# Fitting a nanobody to citrate lyase acyl carrier protein

This site on the bacterial citrate lyase acyl carrier protein asks for several kinds of chemistry at once. Its methionines and valines offer nonpolar surface to cover, a strand offers backbone hydrogen bonds, and nearby glutamates and arginines need either water or polar partners.

Target sequence: MELKKTAVAGTMESSDIMVTVEPRESGGIVLELTSSVMKQYGRRIERVIRETAAELGVEHALICAVDKGALDCTVRARVSAAIFRAAERENITWEVGK

Starting nanobody: QVQLVESGGGLVQAGGSLRLACIASGRTSGIIYMAWFRQAPGKEREFVAAILWRGGATYYGESVKGRFTISRDNAKNTVYLQMNRLKPEDTAVYFCAAIVRLGDGTYYSLAKMFWGQGTQVTVSS

Computed backbone of the complex, before any changes:
Amino acid sequence: MELKKTAVAGTMESSDIMVTVEPRESGGIVLELTSSVMKQYGRRIERVIRETAAELGVEHALICAVDKGALDCTVRARVSAAIFRAAERENITWEVGK
Amino acid sequence: QVQLVESGGGLVQAGGSLRLACIASGRTSGIIYMAWFRQAPGKEREFVAAILWRGGATYYGESVKGRFTISRDNAKNTVYLQMNRLKPEDTAVYFCAAIVRLGDGTYYSLAKMFWGQGTQVTVSS
């Protein structure tokens, strides 16, 4: 999936994660992560972010994430939303193939 | 290596307004977000508002949506919080925060949240 612009999803509210996705031409997925539970869960949060980006076919991006204790499902949802917003403007829809 | 200094706190009657300011200094080129949090006695620090430093997109906590406005002046490295229709429950110490890129932007970098010392806002009824 080709990214066209910087996009954001989520908030810095308790139990949420704010995710910023910025396009890059090279360098892979660079992750800038801070978390209120960084010591206990930082590696897991990183894994979920990277797996979600890879599943959506993102090869190069800068991802900034500010986590306030989000569940894995919330992390996936916010990363996905940010990526789709960043790729928006090519008439891509959530209903792929229509 | 970012220092944050808040100002503009004080005493105000319910229904009134205040404008907080926060000046960032030091290594400000790595700022990703500026934000406001608040903490009332005996409570956890609560998210109030954030602004994406480049591009200026804004985000608000549910309890302040529609009443508070975050804005920035990038030339002065300053973020503002305009607080309107203040309520007694808005009484808290308001903290400026900066989310700053620590690494060189390669494969993996950390970000860090830096905090100001806080400014007291007291809303009387």

All structures and outcomes here were computed, and none was tested experimentally. Numbering runs sequentially along each chain, without an antibody scheme.

At the start, binder Y33, F37, F47, A50 and I99 surrounded target M12. In CDR3, binder S109 and A111 paired with the backbone of target L31 and L33, while binder R101 formed a salt bridge with target E32. A script chose the edits, all on the binder, and each variant was compared with its parent, the best design up to that point.

## 1. I32T+I99V

The way I see it, I32T+I99V was a predicted loss for binding. In CDR1, binder T32 only grazed target C64, where isoleucine had packed. In CDR3, binder V99 kept target V66 but lost M12. Both edits trimmed nonpolar surface, which probably loosened the fit.

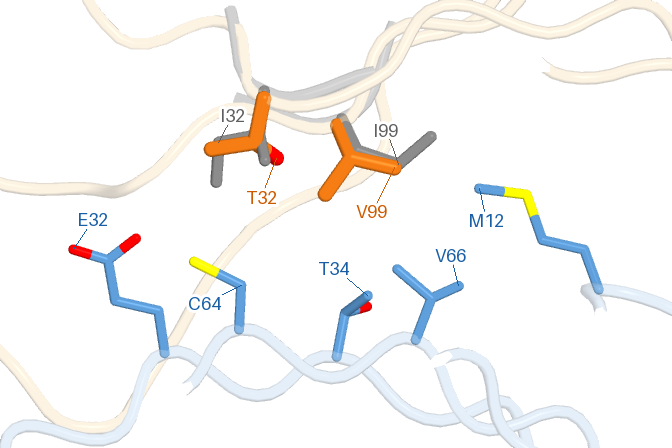
I32T+I99V near target M12, C64 and V66, with old side chains gray, new ones orange and target residues blue. Dashes in these pictures mark polar contacts in a single prediction; the text goes by what most predictions agree on, which may be fewer bonds.

## 2. G105P+Y108S

Predicted binding strength for G105P+Y108S, both in CDR3, seemed lower than for the parent. Binder Y108 had rested against target L31 and E46, whereas serine scarcely reached L31. Binder Y107 also lost its packing against target R50. The missing ring or proline's rigidity could have been responsible.

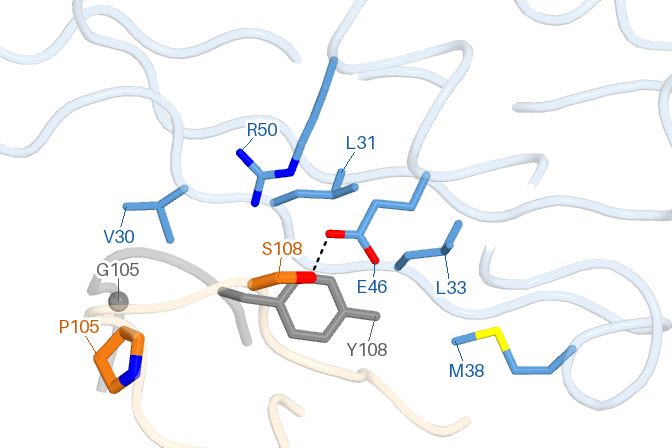
G105P+Y108S beside target V30, L31, E46 and R50.

## 3. G105S+Y107R

For G105S+Y107R, computed binding to the target was weaker. The complex could not be placed reliably, leaving the new contacts unknown. Binder Y107 had lain against target R50, so an arginine there may have met charge repulsion.

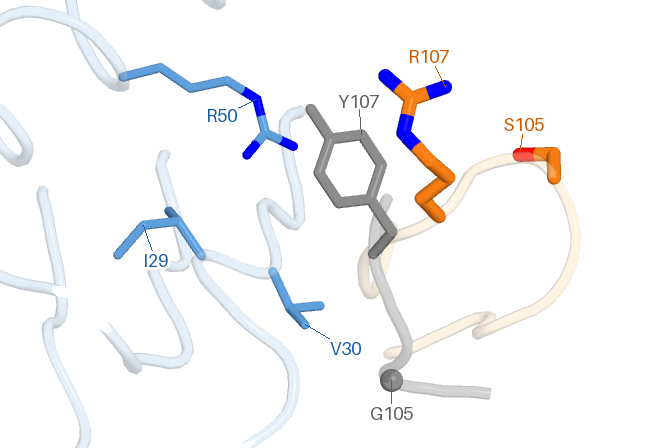
G105S+Y107R laid onto the parent's pose, near target I29, V30 and R50.

## 4. T106R+L110H

I read T106R+L110H as a large loss for predicted binding. In the parent, CDR3 residue T106 had only brushed target V30, and binder L110 had brushed target L33 and M38. No dependable pose emerged, and such light contacts did not explain the size of the drop.

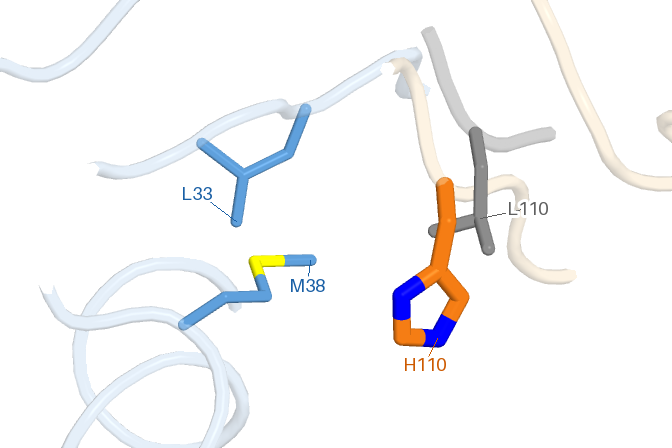
L110H beside target L33 and M38.

## 5. T106I+M113L

Modelled binding for T106I+M113L seemed far below the parent's. Binder M113, in CDR3, had lightly touched target T34, V66 and K68. Branched leucine may have fitted less easily than flexible methionine, but the pose was uncertain and T106I could have contributed.

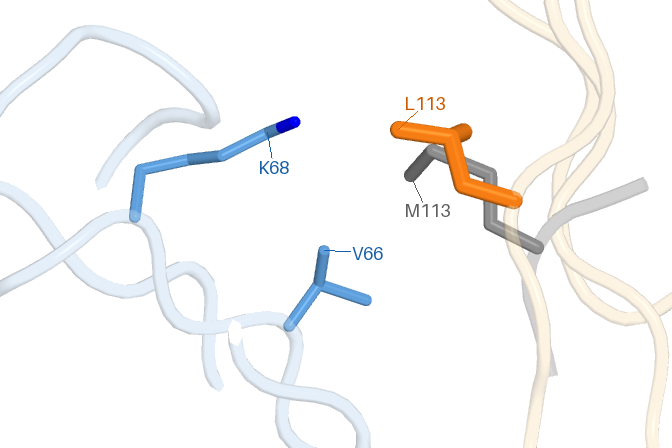
M113L next to target V66 and K68.

## 6. G105A+L110Y

The computed result for G105A+L110Y was weaker binding. Binder Y110 settled against target M38, while binder A105 found no steady partner. Binder Y107 and Y108 lost their packing on target R50 and L31, respectively, suggesting that the new contact came at the expense of its neighbours.

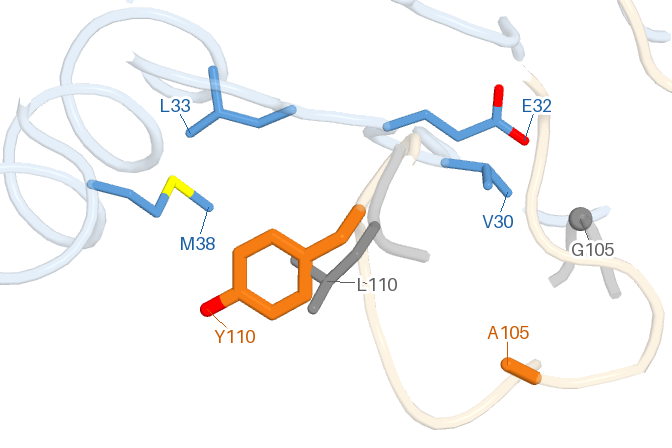
G105A+L110Y near target V30, L33 and M38.

## 7. Y107L+S109E

To my eye, Y107L+S109E was a heavy predicted loss. Its binding geometry was unresolved. Leucine removed the ring beside target R50, and glutamate put a negative charge on the strand-pairing segment near target E32. Either could have been costly.

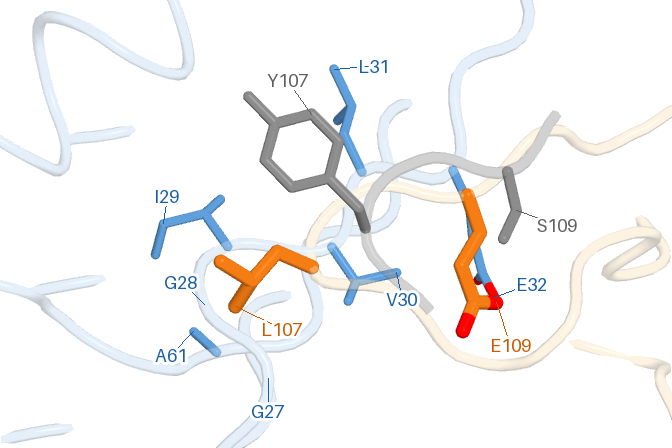
Y107L+S109E superimposed on the parent's pose, by target V30, L31 and E32.

## 8. R101F+S109F

Expected binding strength for R101F+S109F looked far lower than for the parent. Phenylalanine could not reproduce binder R101's salt bridge to target E32, and a ring at binder position 109 might have crowded the paired backbones. There was no trustworthy pose to confirm this.

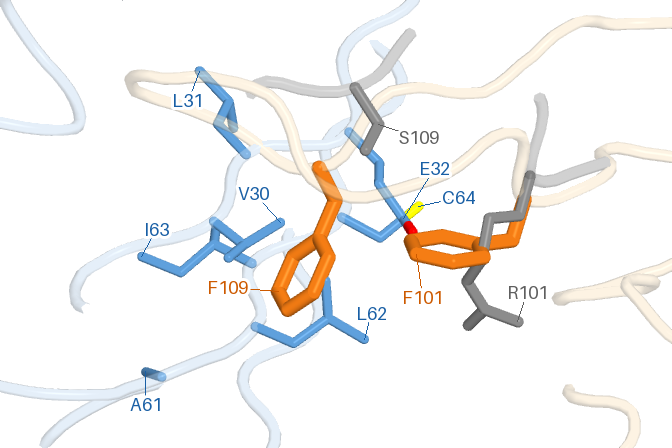
R101F+S109F laid onto the parent's pose, near target L31, E32 and C64.

## 9. T106V+K112R

For T106V+K112R, computed binding was much weaker. These CDR3 positions had only skimmed target V30 and T34, and both edits were modest, yet the variant had no convincing placement. The contacts offered no explanation.

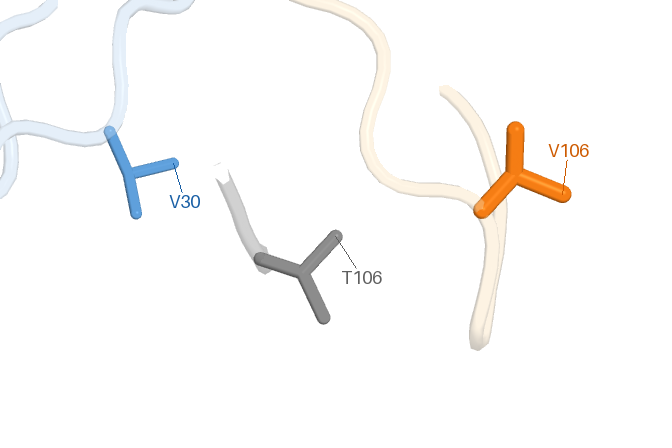
T106V overlaid on the parent's pose, beside target V30.

## 10. G105Y+S109T

As I see it, G105Y+S109T was a predicted gain for binding. Binder T109 kept the backbone hydrogen bond to target L31, added one to target L33 and packed against target E32. Threonine's β-branch favors an extended backbone, which plausibly helped the pairing, although binder Y105, with no steady contact, could have acted indirectly.

Elsewhere, binder Y33 gained target V66 and binder Y107 lost its packing on target R50. Binder E46 and R54 also approached the like-charged target E13 and R24. Both edits were carried forward.

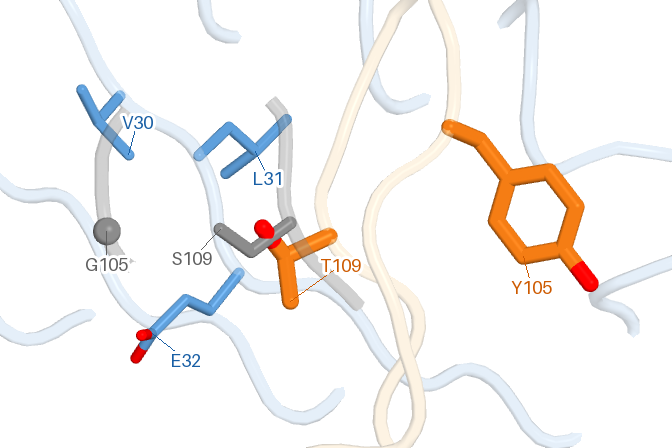
G105Y+S109T alongside target V30, L31 and E32.

## 11. Y59F+M113T

Predicted binding for Y59F+M113T seemed far weaker than for the new parent. Binder Y59, in CDR2, had covered target V8 and M18, while binder M113 had grazed target M12, T34, V66 and K68. With no reliable pose, I could not separate losing the hydroxyl from losing the methionine.

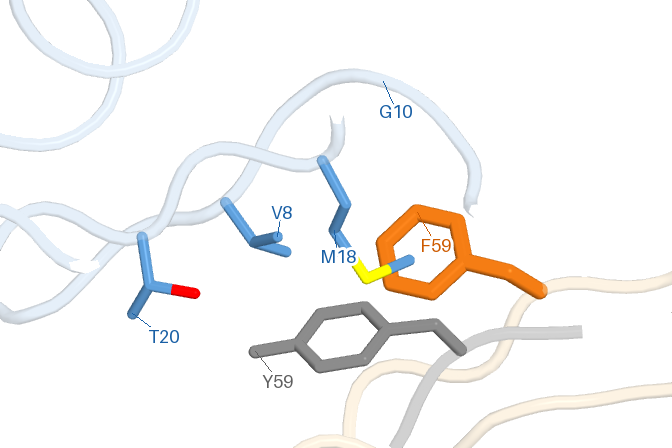
Y59F near target V8, G10 and M18.

## 12. Y33F+L110S

Y33F+L110S gave much weaker computed binding. Phenylalanine lacked the hydroxyl for CDR1's hydrogen bond to target T20, and serine removed the leucine side chain that by then lay against target M38. Either might have mattered, though the variant's placement was uncertain.

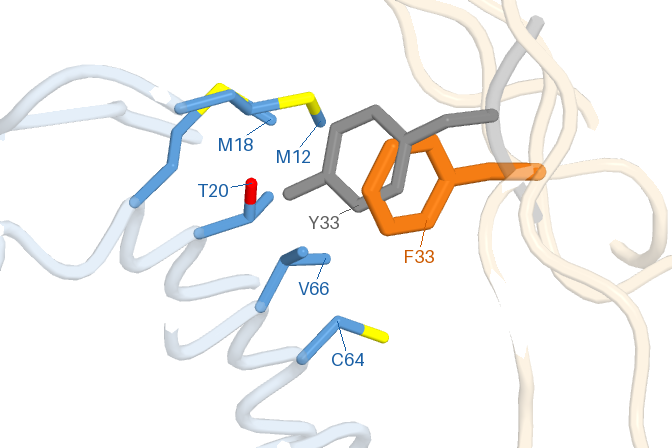
Y33F among target M12, M18, T20 and V66.

## 13. Y33L+Y59N

I took Y33L+Y59N as a gain for predicted binding. Binder L33 kept target M12 but gave up M18, V66 and the T20 hydrogen bond, so that bond was dispensable here. Binder N59 stayed against target V8, left M18 and hydrogen-bonded to the backbone of target G10.

Target M12 now packed against binder A35 instead of A50 and I99. The smaller side chains may have let the surfaces reseat, with the asparagine amide supplying a polar anchor. Both edits joined the parent.

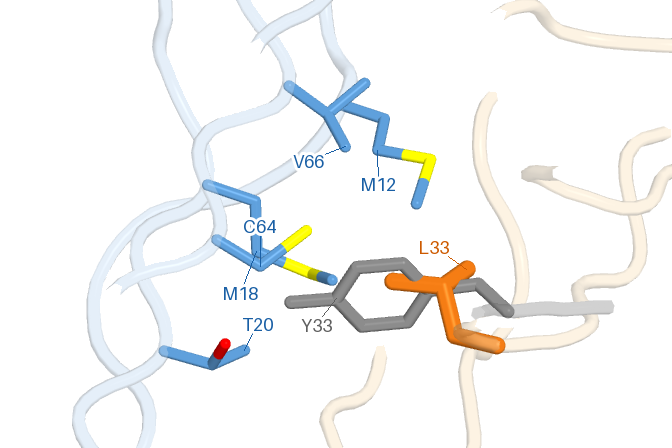
Y33L facing target M12, M18 and T20.

## 14. I99L+Y107R

Modelled binding strength for I99L+Y107R appeared far lower than for this parent. Binder I99 had packed against target T34 and V66, and binder Y107 against target R43 and E46. No firm pose emerged, but arginine between target R43 and R50 again suggested repulsion, perhaps compounded by leucine's different branching.

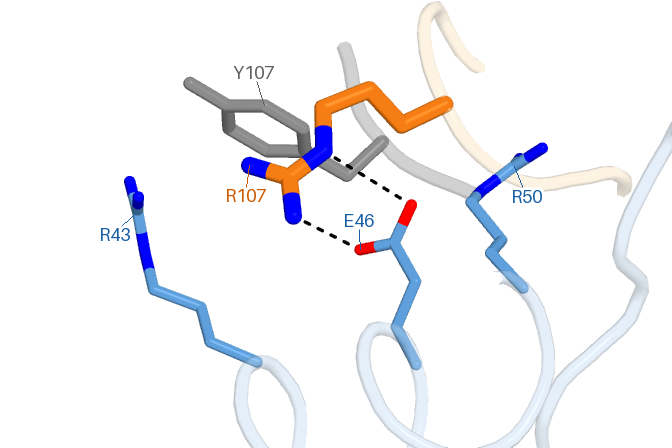
Y107R beside target R43, E46 and R50.

## 15. N59Y+M113E

The computed result for N59Y+M113E was much weaker binding. Restoring tyrosine removed the amide that had bonded to target G10, while glutamate brought charge toward target M12 and V66. Nearby target K68 apparently did not compensate, though the geometry was unresolved.

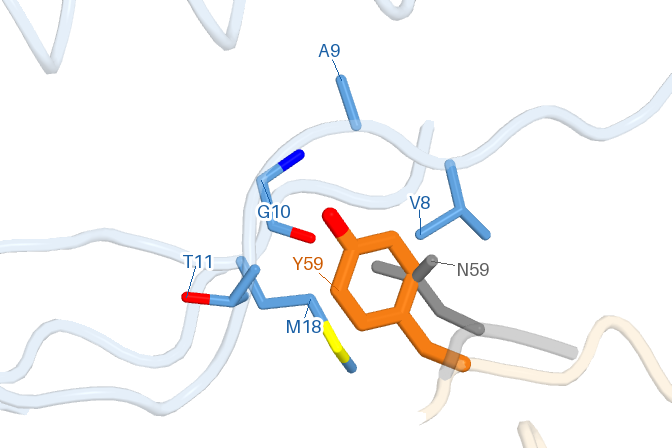
N59Y near target V8, G10 and M18.

## 16. I32R+L110F

In my reading, I32R+L110F was a large predicted loss. Binder I32 had fitted against target E32 and C64, and binder L110 against target M38. Both replacements were bulkier and may have crowded those contacts, but the complex could not be placed with confidence.

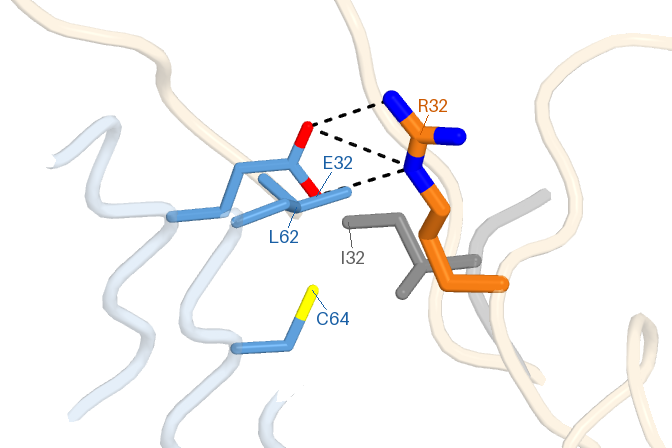
I32R next to target E32, L62 and C64.

## 17. N59M+Y108I

Expected binding for N59M+Y108I seemed far below the parent's. Methionine could not replace the amide's bond to target G10, and isoleucine probably could not span target L31, L33, M38 and E46 as binder Y108 had. The pose was too uncertain to show new contacts.

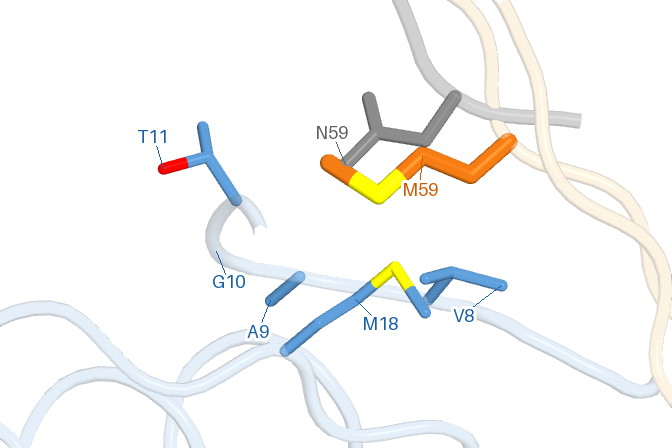
N59M by target V8, G10 and M18.

## 18. I32R+Y108F

For I32R+Y108F, computed binding was much weaker. Binder F108 kept the tyrosine's packing partners, while binder R32 gained a salt bridge to target E32 and lost C64. Since I32R featured in both this drop and variant 16, I suspected it, but could not exclude the missing hydroxyl.

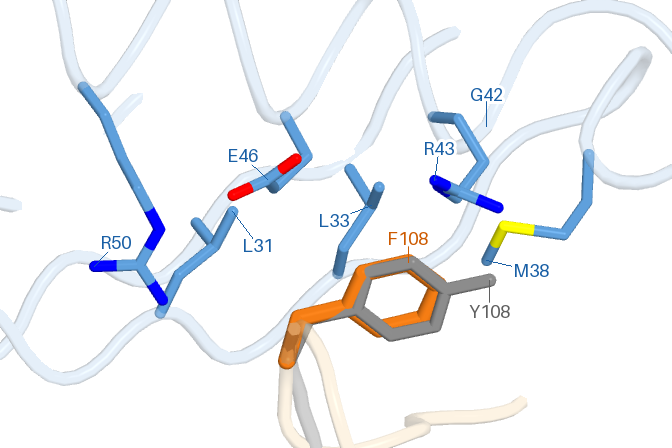
Y108F against target L31, L33, M38 and E46.

## What this target wants

The best design was variant 13, carrying Y33L+Y59N+G105Y+S109T. It was predicted to bind far better than the start, with a confidently modelled interface.

Final sequence: QVQLVESGGGLVQAGGSLRLACIASGRTSGIILMAWFRQAPGKEREFVAAILWRGGATNYGESVKGRFTISRDNAKNTVYLQMNRLKPEDTAVYFCAAIVRLGDYTYYTLAKMFWGQGTQVTVSS

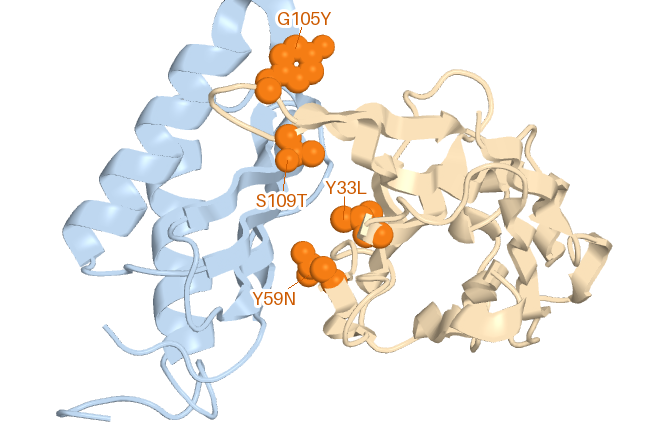
The final complex, with the target pale blue, the binder pale orange and side chains that differ from the start as orange spheres.

The predictions favor a nonpolar pocket for target M12, built from binder L33, A35, F37 and F47, with isoleucines at binder positions 32 and 99 covering target C64 and V66. In CDR2 they favor a short amide at position 59, alongside the CDR1 leucine, to reach target G10.

In CDR3 they favor backbone pairing through binder T109 and A111, aromatic rings at 107 and 108 against the target's helical residues, and leucine at 110 on target M38. Binder R101 and R54 supply salt bridges to target E32 and E22.

They argue against arginine at binder positions 32 or 107, a large or acidic residue at 109, and losing the ring at 108. Lightly touching binder T106 and M113 also deserve caution, since every variant that changed them fared far worse. Because the edits came in pairs, each of these single-position preferences remains an inference.